The starting design was a helical minibinder of 91 residues, set against the sulfurtransferase complex subunit TusB from Endozoicomonadaceae.

Target sequence: MAILHLINKPGEPINLCQRTLTSGDGILLLEDGIYLLNSNTSLLSTLTENHSIYFLDNDHRARGTLVHVKNIIAVDYAQFVDLTICYDHVISWF

Starting binder: SEEEEEEERRLEEMKRAMFRFFVEFLEHFRRQGKEVARIVRRAMEAESPEEIRRLARELAEEAEEIMEGMSEEGKERFLRALERLMRAMEQ

A model of the two together, with the target as the first chain:
């Protein structure tokens, strides 16, 4: 069973989410969760080793963030919807 | 042209409204997600405001079916979200 985890803000949500991750899970950053690309680069880089990590490109461009984490995946709105279909479940950490 | 730029901005606003509806829906209604996702997916590729309005009407027409199995609280949230979406489409 693979879960897509949605993170929409910095702070505690990513830490709580991290404790529930299992094999095959993915993480998607949207809205203010985009700021994790800059504030939590070490954590995200480590997580990419075993999990797909995505970010909503529209929110990234709107905020002007920098992407320094390798192997993190930009998605548009349509690709986001496709991801929610591909995973067995979606959990929002809003 | 100015008209093309305004239509593109309007289209983007409508896509964003559809996207926000979808995200709120996902949090509360995952079991019905494929039906809503199919419609929202088409909306993200829409090339005109009229196409998105048609897809939003499709959601409204399927609302009773989509809400099957939801709690009363869930139905209320879905209908409120749908109402906000329909207003965003009505420019």
């Amino acid at each position: 069973m693979a879960i897509l985890h949605l993170i929409n803000k910095p702070g505690e949500p990513i830490n709580l989410c991290q404790r529930t991750l299992t094999s095959g899970d993915g993480i998607l950053l949207l809205e203010d969760g985009i700021y994790l690309l800059n504030s939590n680069t070490s954590l995200l880089s480590t997580l990419t080793e075993n999990h797909s990590i995505y970010f909503l490109d529209n929110d990234h461009r709107a905020r002007g963030t920098l992407v320094h984490v390798k192997n993190i995946i930009a998605v548009d709105y349509a690709q986001f919807v496709d991801l929610t279909i591909c995973y067995d479940h979606v959990i929002s950490w809003f | 042209s100015e008209e093309e730029e305004e239509e593109e901005r309007r289209l983007e606003e409508m896509k964003r409204a559809m996207f926000r509806f979808f995200v709120e829906f996902l949090e509360h209604f995952r079991r019905q997600g494929k039906e809503v996702a199919r419609i929202v997916r088409r909306a993200m590729e829409a090339e005109s405001p009229e196409e998105i309005r048609r897809l939003a009407r499709e959601l409204a027409e399927e609302a009773e079916e989509i809400m099957e199995g939801m709690s009363e609280e869930g139905k209320e949230r879905f209908l409120r979200a749908l109402e906000r979406l329909m207003r965003a489409m009505e420019q």

Every structure and binding outcome here was predicted by a model, and none was measured in an assay.

The binder lay against the target with its first two helices. On helix 1, F19, F22, V23 and L26 covered a largely hydrophobic patch around target F80. Binder E12 hydrogen-bonded to target N58, R20 formed a salt bridge with target E31, and R30 bonded to the backbone of target V90. From helix 2, A37, R41 and M44 met the target helix running from Y77 to I85, with R41 pairing with target D82.

The first candidate changed E to P at position 2. For this swap, predicted binding was about steady. Neither residue kept contact with the target, and proline is usually tolerated at the start of a helix. The starting design remained the current lead.

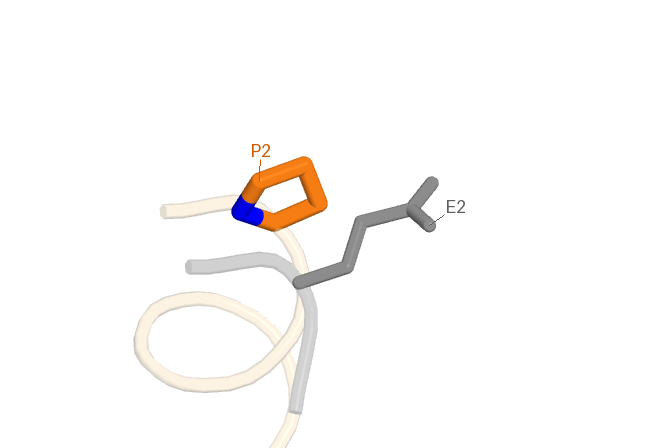
E to P at position 2, with no target residue near enough to draw; close-ups show old side chains gray, new ones orange and target residues blue. In every panel, a dashed line is a polar contact in that particular model; the description keeps to bonds found in a majority of the models.

With M to W at position 44, the target was predicted to find the binder a far looser partner. Methionine had rested against target Y77 and A78, whereas the variant could not be placed with confidence. The rigid double ring of tryptophan was probably too bulky there.

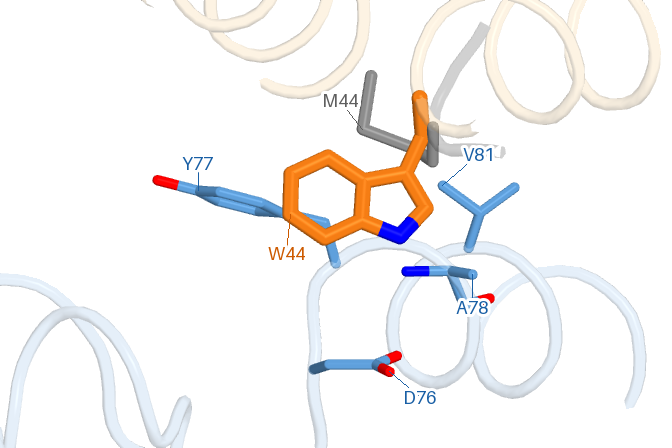
M to W at position 44, beside target D76, Y77, A78 and V81.

Under F to H at position 19 and R to Y at position 30, computed affinity moved upward. Histidine kept phenylalanine's contacts with target L56, Y77 and F80 but not L30, while tyrosine gave up arginine's hold on target V90. Binder K34 gained hydrogen bonds to the backbone of target I85 and Y87, and L26 left target T84. Neither swap could be credited alone, and both went forward as the current lead.

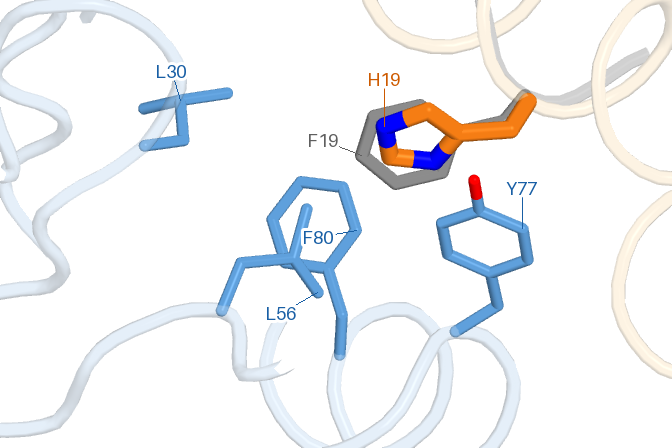
F to H at position 19, among target L30, L56, Y77 and F80.

The next candidate combined E to L at position 27 with M to H at position 44. One would expect it to bind much more weakly than the current lead. Glutamate had lain against target F94 and methionine against target Y77 and A78, but the pair of swaps left no reliable pose to show which mattered.

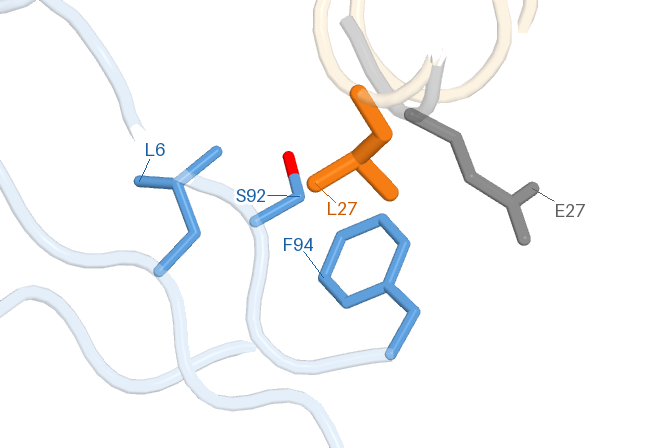
E to L at position 27, with the variant laid onto the earlier pose near target L6, S92 and F94.

Four swaps came together next: F to L at position 22, L to Y at 26, E to L at 27 and K to I at 34. As I read the prediction, they were a large loss for binding. The old residues had supplied packing around target F80 and F94, plus the lysine's backbone hydrogen bonds, which an isoleucine side chain cannot make. The variant's placement was too uncertain to assign blame.

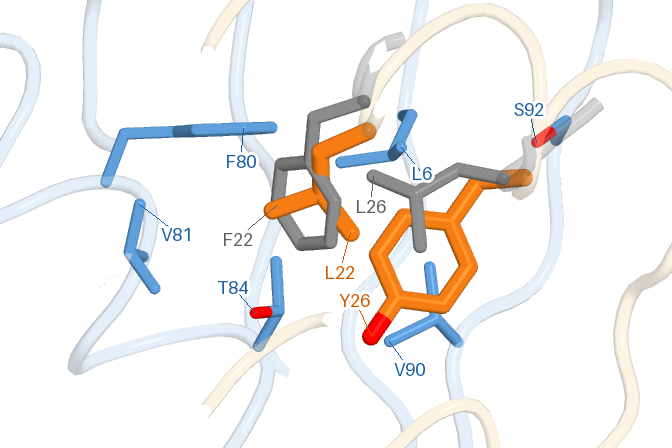
L to Y at position 26 and F to L at 22, near target L6, F80, V81, T84, V90 and S92.

Introducing H to R at position 19 sharply decreased predicted affinity. Histidine had nestled among target L56, Y77 and F80, and the model found no convincing arrangement with arginine. A long, charged side chain probably suited those nonpolar neighbors poorly.

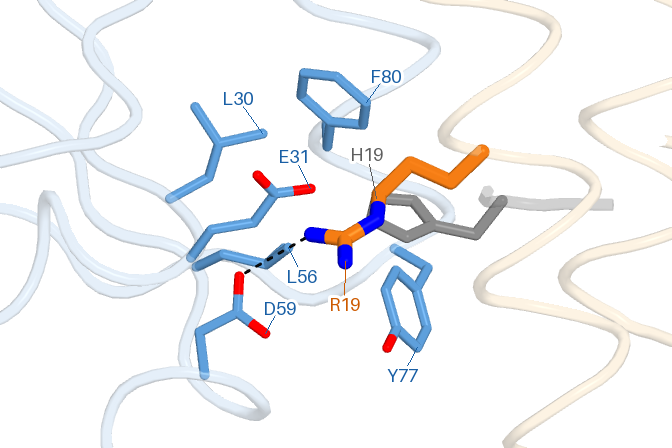
H to R at position 19, near target L30, E31, L56, D59, Y77 and F80.

For E to Q at position 27, predicted binding was higher. Glutamine kept the contact with target F94 and added target S92. Binder Y30 now lay against target V90 and bonded to the backbone of target T84, which L26 touched again, although V23 lost target F80. The neutral amide may have helped this end of the helix settle. This candidate became the current lead.

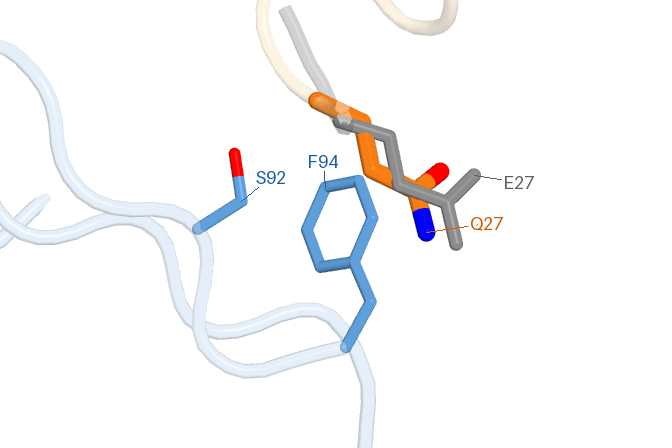
E to Q at position 27, beside target S92 and F94.

With F to L at position 22, now on its own, the binder was modelled as a much looser partner. Phenylalanine had spanned target F80, V81 and T84, but leucine reached only V81. Binder L26 also lost target L6 and F80, and Y30 lost its hydrogen bond. New contacts from V23 and Y30 evidently did not compensate, suggesting that the broad ring supported the surrounding packing.

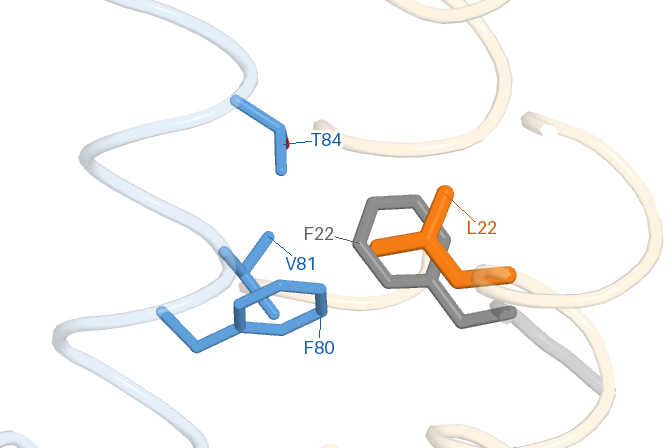
F to L at position 22, facing target F80, V81 and T84.

Under Y to R at position 30, R to L at 38, G to S at 69 and R to E at 87, predicted affinity rose. The restored arginine kept tyrosine's contacts with target T84 and V90 and added a hydrogen bond to the backbone of target D88, as suits a side chain rich in donors. Position 38 only grazed target I85 either way, and positions 69 and 87 stayed off the interface. Binder E12 regained target N58 and V23 regained target F80, while K34 lost its backbone bonds and L26 left target L6. Arginine was a plausible contributor, though not isolated, and all four swaps entered the current lead. In its pose, Q27 bonded to the backbone of target V90.

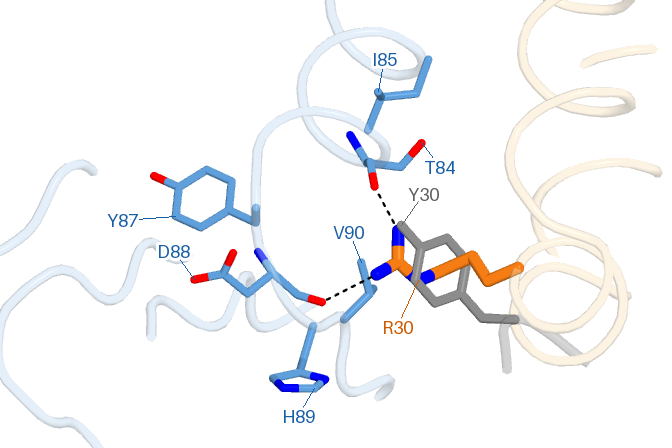
Y to R at position 30, near target T84, I85, Y87, D88, H89 and V90.

Another candidate carried R to L at position 16, H to N at 19, Q to N at 27 and A to G at 37. It would be expected to bind far more weakly than the current lead. Every replacement was smaller: L16 scarcely reached target Y77, N19 lost target L56, N27 lost the bond to target V90, and G37 lost target I85. The interface seemed to have thinned along its length.

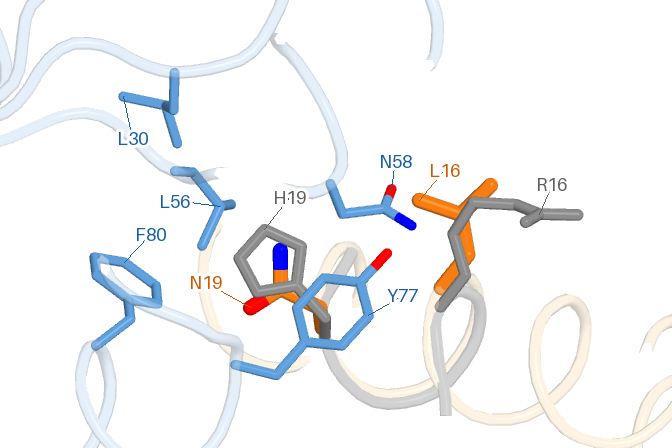
H to N at position 19 and R to L at 16, near target L30, L56, N58, Y77 and F80.

I read K to L at position 34 with M to F at position 44 as a large predicted loss. Leucine still touched target I85, and phenylalanine added target V81 to Y77 and A78. Binder R16 lost target Y77, while R30 gained a backbone bond to target Y87. These modest shifts did not explain the drop.

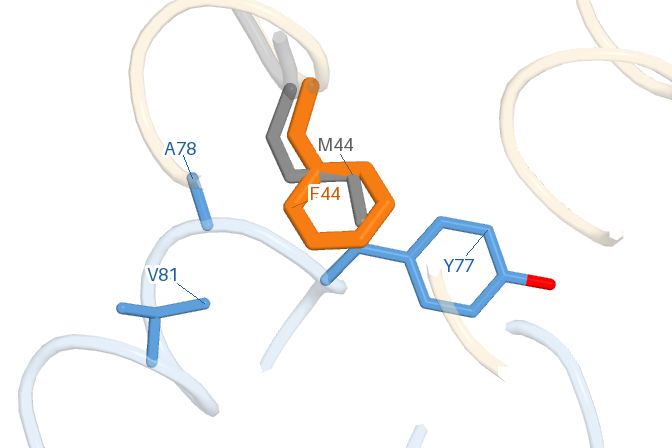
M to F at position 44, beside target Y77, A78 and V81.

Introducing Q to F at position 27 and R to A at position 30 greatly decreased computed affinity. Neither new residue held on to the target, so their predecessors' hydrogen bonds to the backbone of target T84, D88 and V90 vanished. Nonpolar side chains had nothing to offer those polar groups.

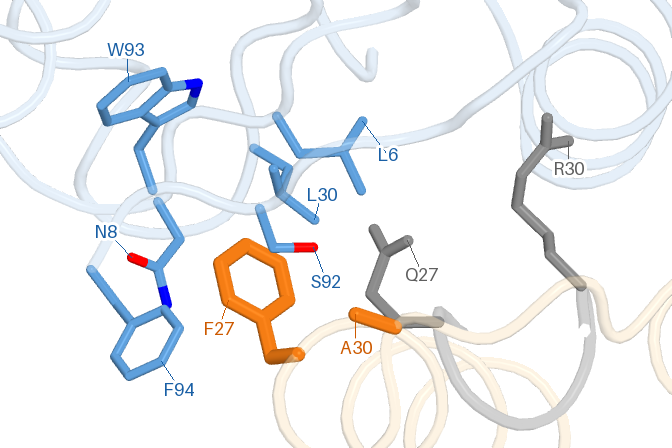
R to A at position 30 and Q to F at 27, with the old binder laid onto the new pose near target L6, N8, L30, S92, W93 and F94.

For H to Y at position 19, predicted binding was much lower. Tyrosine kept histidine's neighbors, added target L30 and hydrogen-bonded to target D59, while binder K34 lost target I85. The richer local contacts did not account for the result, though the longer ring may have disturbed how the binder sat.

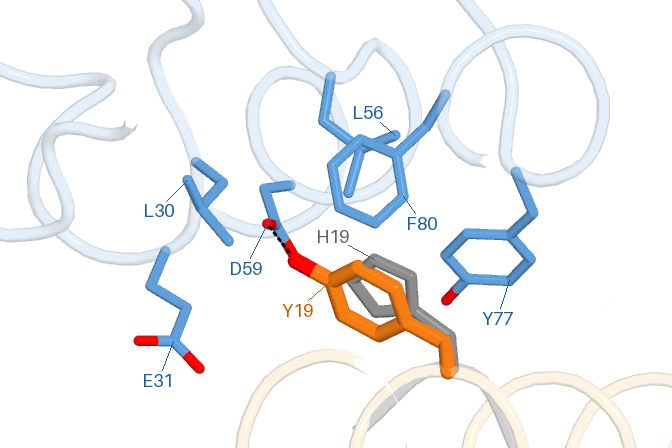
H to Y at position 19, among target L30, E31, L56, D59, Y77 and F80.

Given F to M at position 22, the target was predicted to find a far looser partner. The ring had covered target F80 and V81, and with methionine the docking became uncertain. As with leucine, hydrophobicity alone seemed no substitute for a flat aromatic face.

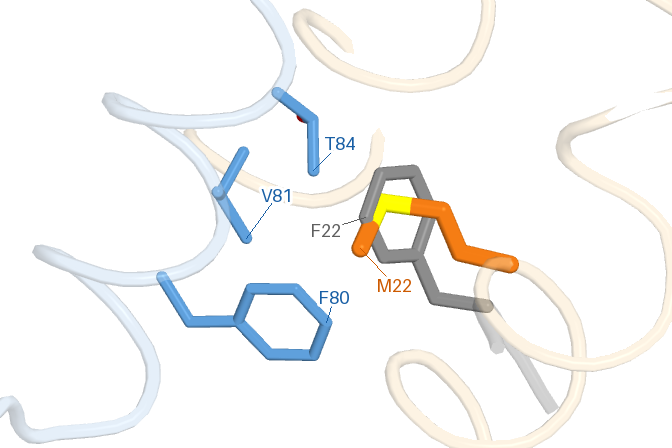
F to M at position 22, facing target F80, V81 and T84.

Under H to L at position 19 and R to Q at position 30, modelled affinity moved downward. Leucine lost target L56. Glutamine kept the bond to target T84, traded the one to D88 for V90, and touched target H89. Binder E12 gained target Y77 and R20 paired with target E31, but F22 lost target F80 and V23 lost target L30. Poorer central packing may have outweighed the polar gains.

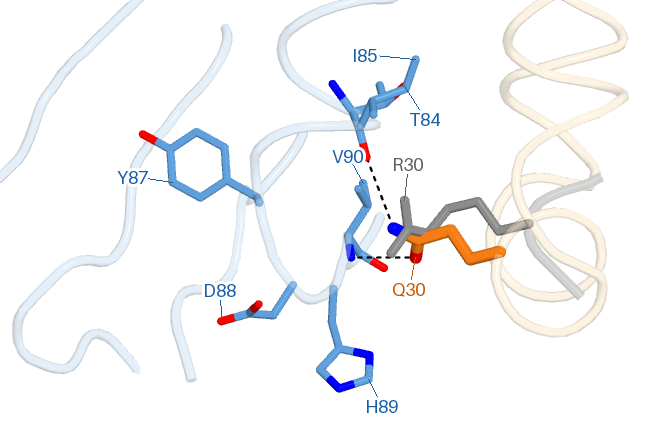
R to Q at position 30, near target T84, I85, Y87, D88, H89 and V90.

With R to A at position 41 and M to I at position 44, one would expect much weaker binding than for the current lead. Alanine lost the salt bridge to target D82 and most of arginine's packing, while isoleucine kept methionine's contacts and added target V81. Binder E12, R16 and H19 lost contacts as L26 and L38 gained some. Removing arginine was the likelier cause, though it was not tested alone.

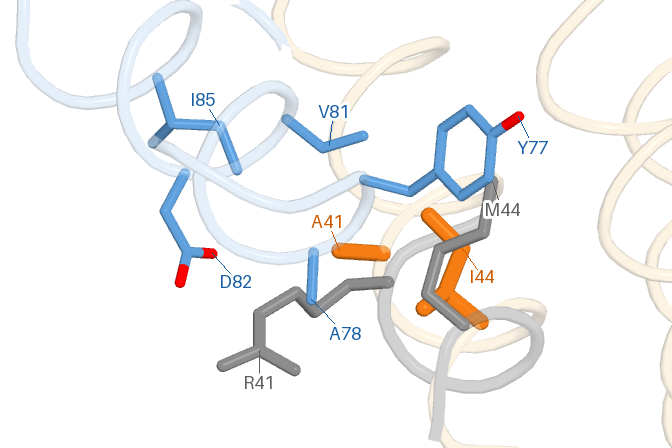
R to A at position 41 and M to I at 44, along target Y77, A78, V81, D82 and I85.

Then came Q to D at position 27, R to K at 31, Q to A at 32 and M to F at 44. By my reading of the prediction, they were roughly a non-event for binding. Aspartate only brushed target V90, and positions 31 and 32 stayed clear of the target. Phenylalanine again added target V81 as binder R16 lost target Y77. Thus F44 was tolerable in this setting, and neither glutamine's hydrogen bond nor a neutral residue at 27 was indispensable. The current lead stayed.

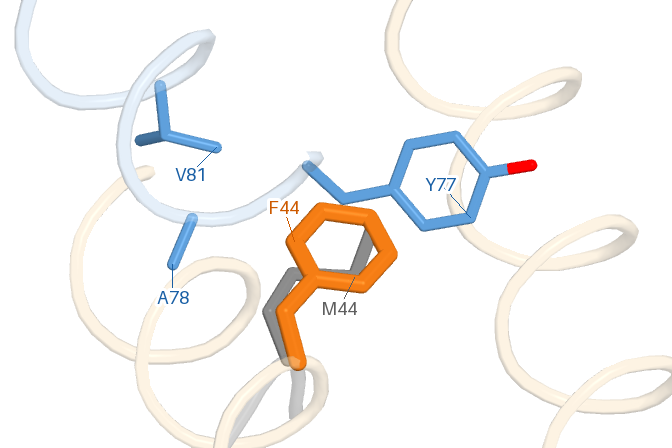
M to F at position 44, against target Y77, A78 and V81.

Introducing F to N at position 22, R to H at 30, L to R at 38 and M to L at 44 steeply decreased predicted affinity. Asparagine merely skimmed target F80, V81 and T84, and histidine lost arginine's backbone bonds. Positions 38 and 44 kept similar contacts. Binder K34 recovered its backbone bonds, but E12 lost target N58 and H19 lost target L56. The result fitted the earlier sensitivity of position 22, without isolating it.

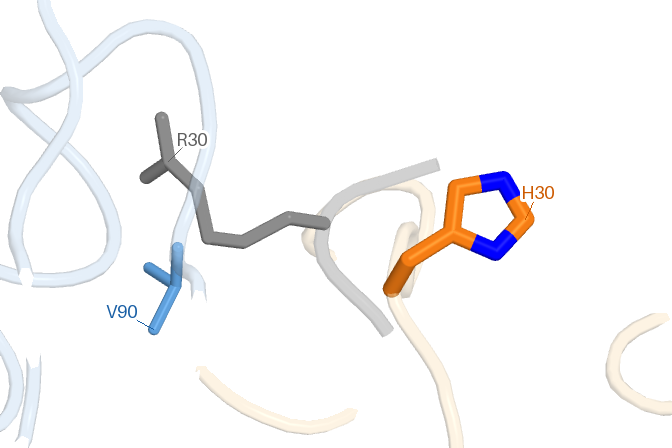
R to H at position 30, with the old binder laid onto the new pose near target V90.

The best design overall was the ninth candidate, with a confidently modelled interface and far better predicted binding than the start. It carried F to H at position 19, E to Q at 27, R to L at 38, G to S at 69 and R to E at 87, with position 30 back at arginine.

Final binder: SEEEEEEERRLEEMKRAMHRFFVEFLQHFRRQGKEVALIVRRAMEAESPEEIRRLARELAEEAEEIMESMSEEGKERFLRALERLMEAMEQ

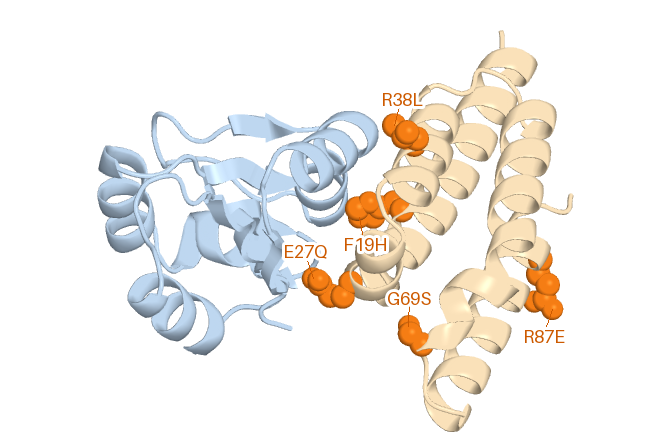
The final complex, with the target pale blue, the binder pale orange and side chains that differ from the start as orange spheres.

Against this target, the predictions favored phenylalanine at binder position 22 over target F80 and V81, flanked by nonpolar V23 and L26. At position 19 they favored histidine's compact ring against target L56, Y77 and F80. They preferred glutamine to glutamate at 27 and, less certainly, arginine at 30, both bonding to the target backbone between T84 and V90. On helix 2, they supported keeping R41 for target D82 and a moderately sized hydrophobic residue such as methionine at 44 for target Y77 and A78. The clearest things to avoid were leucine or methionine at 22, arginine or tyrosine at 19, tryptophan at 44, and nonpolar residues at 27 and 30 together. Extra contacts alone did not reliably improve predicted binding.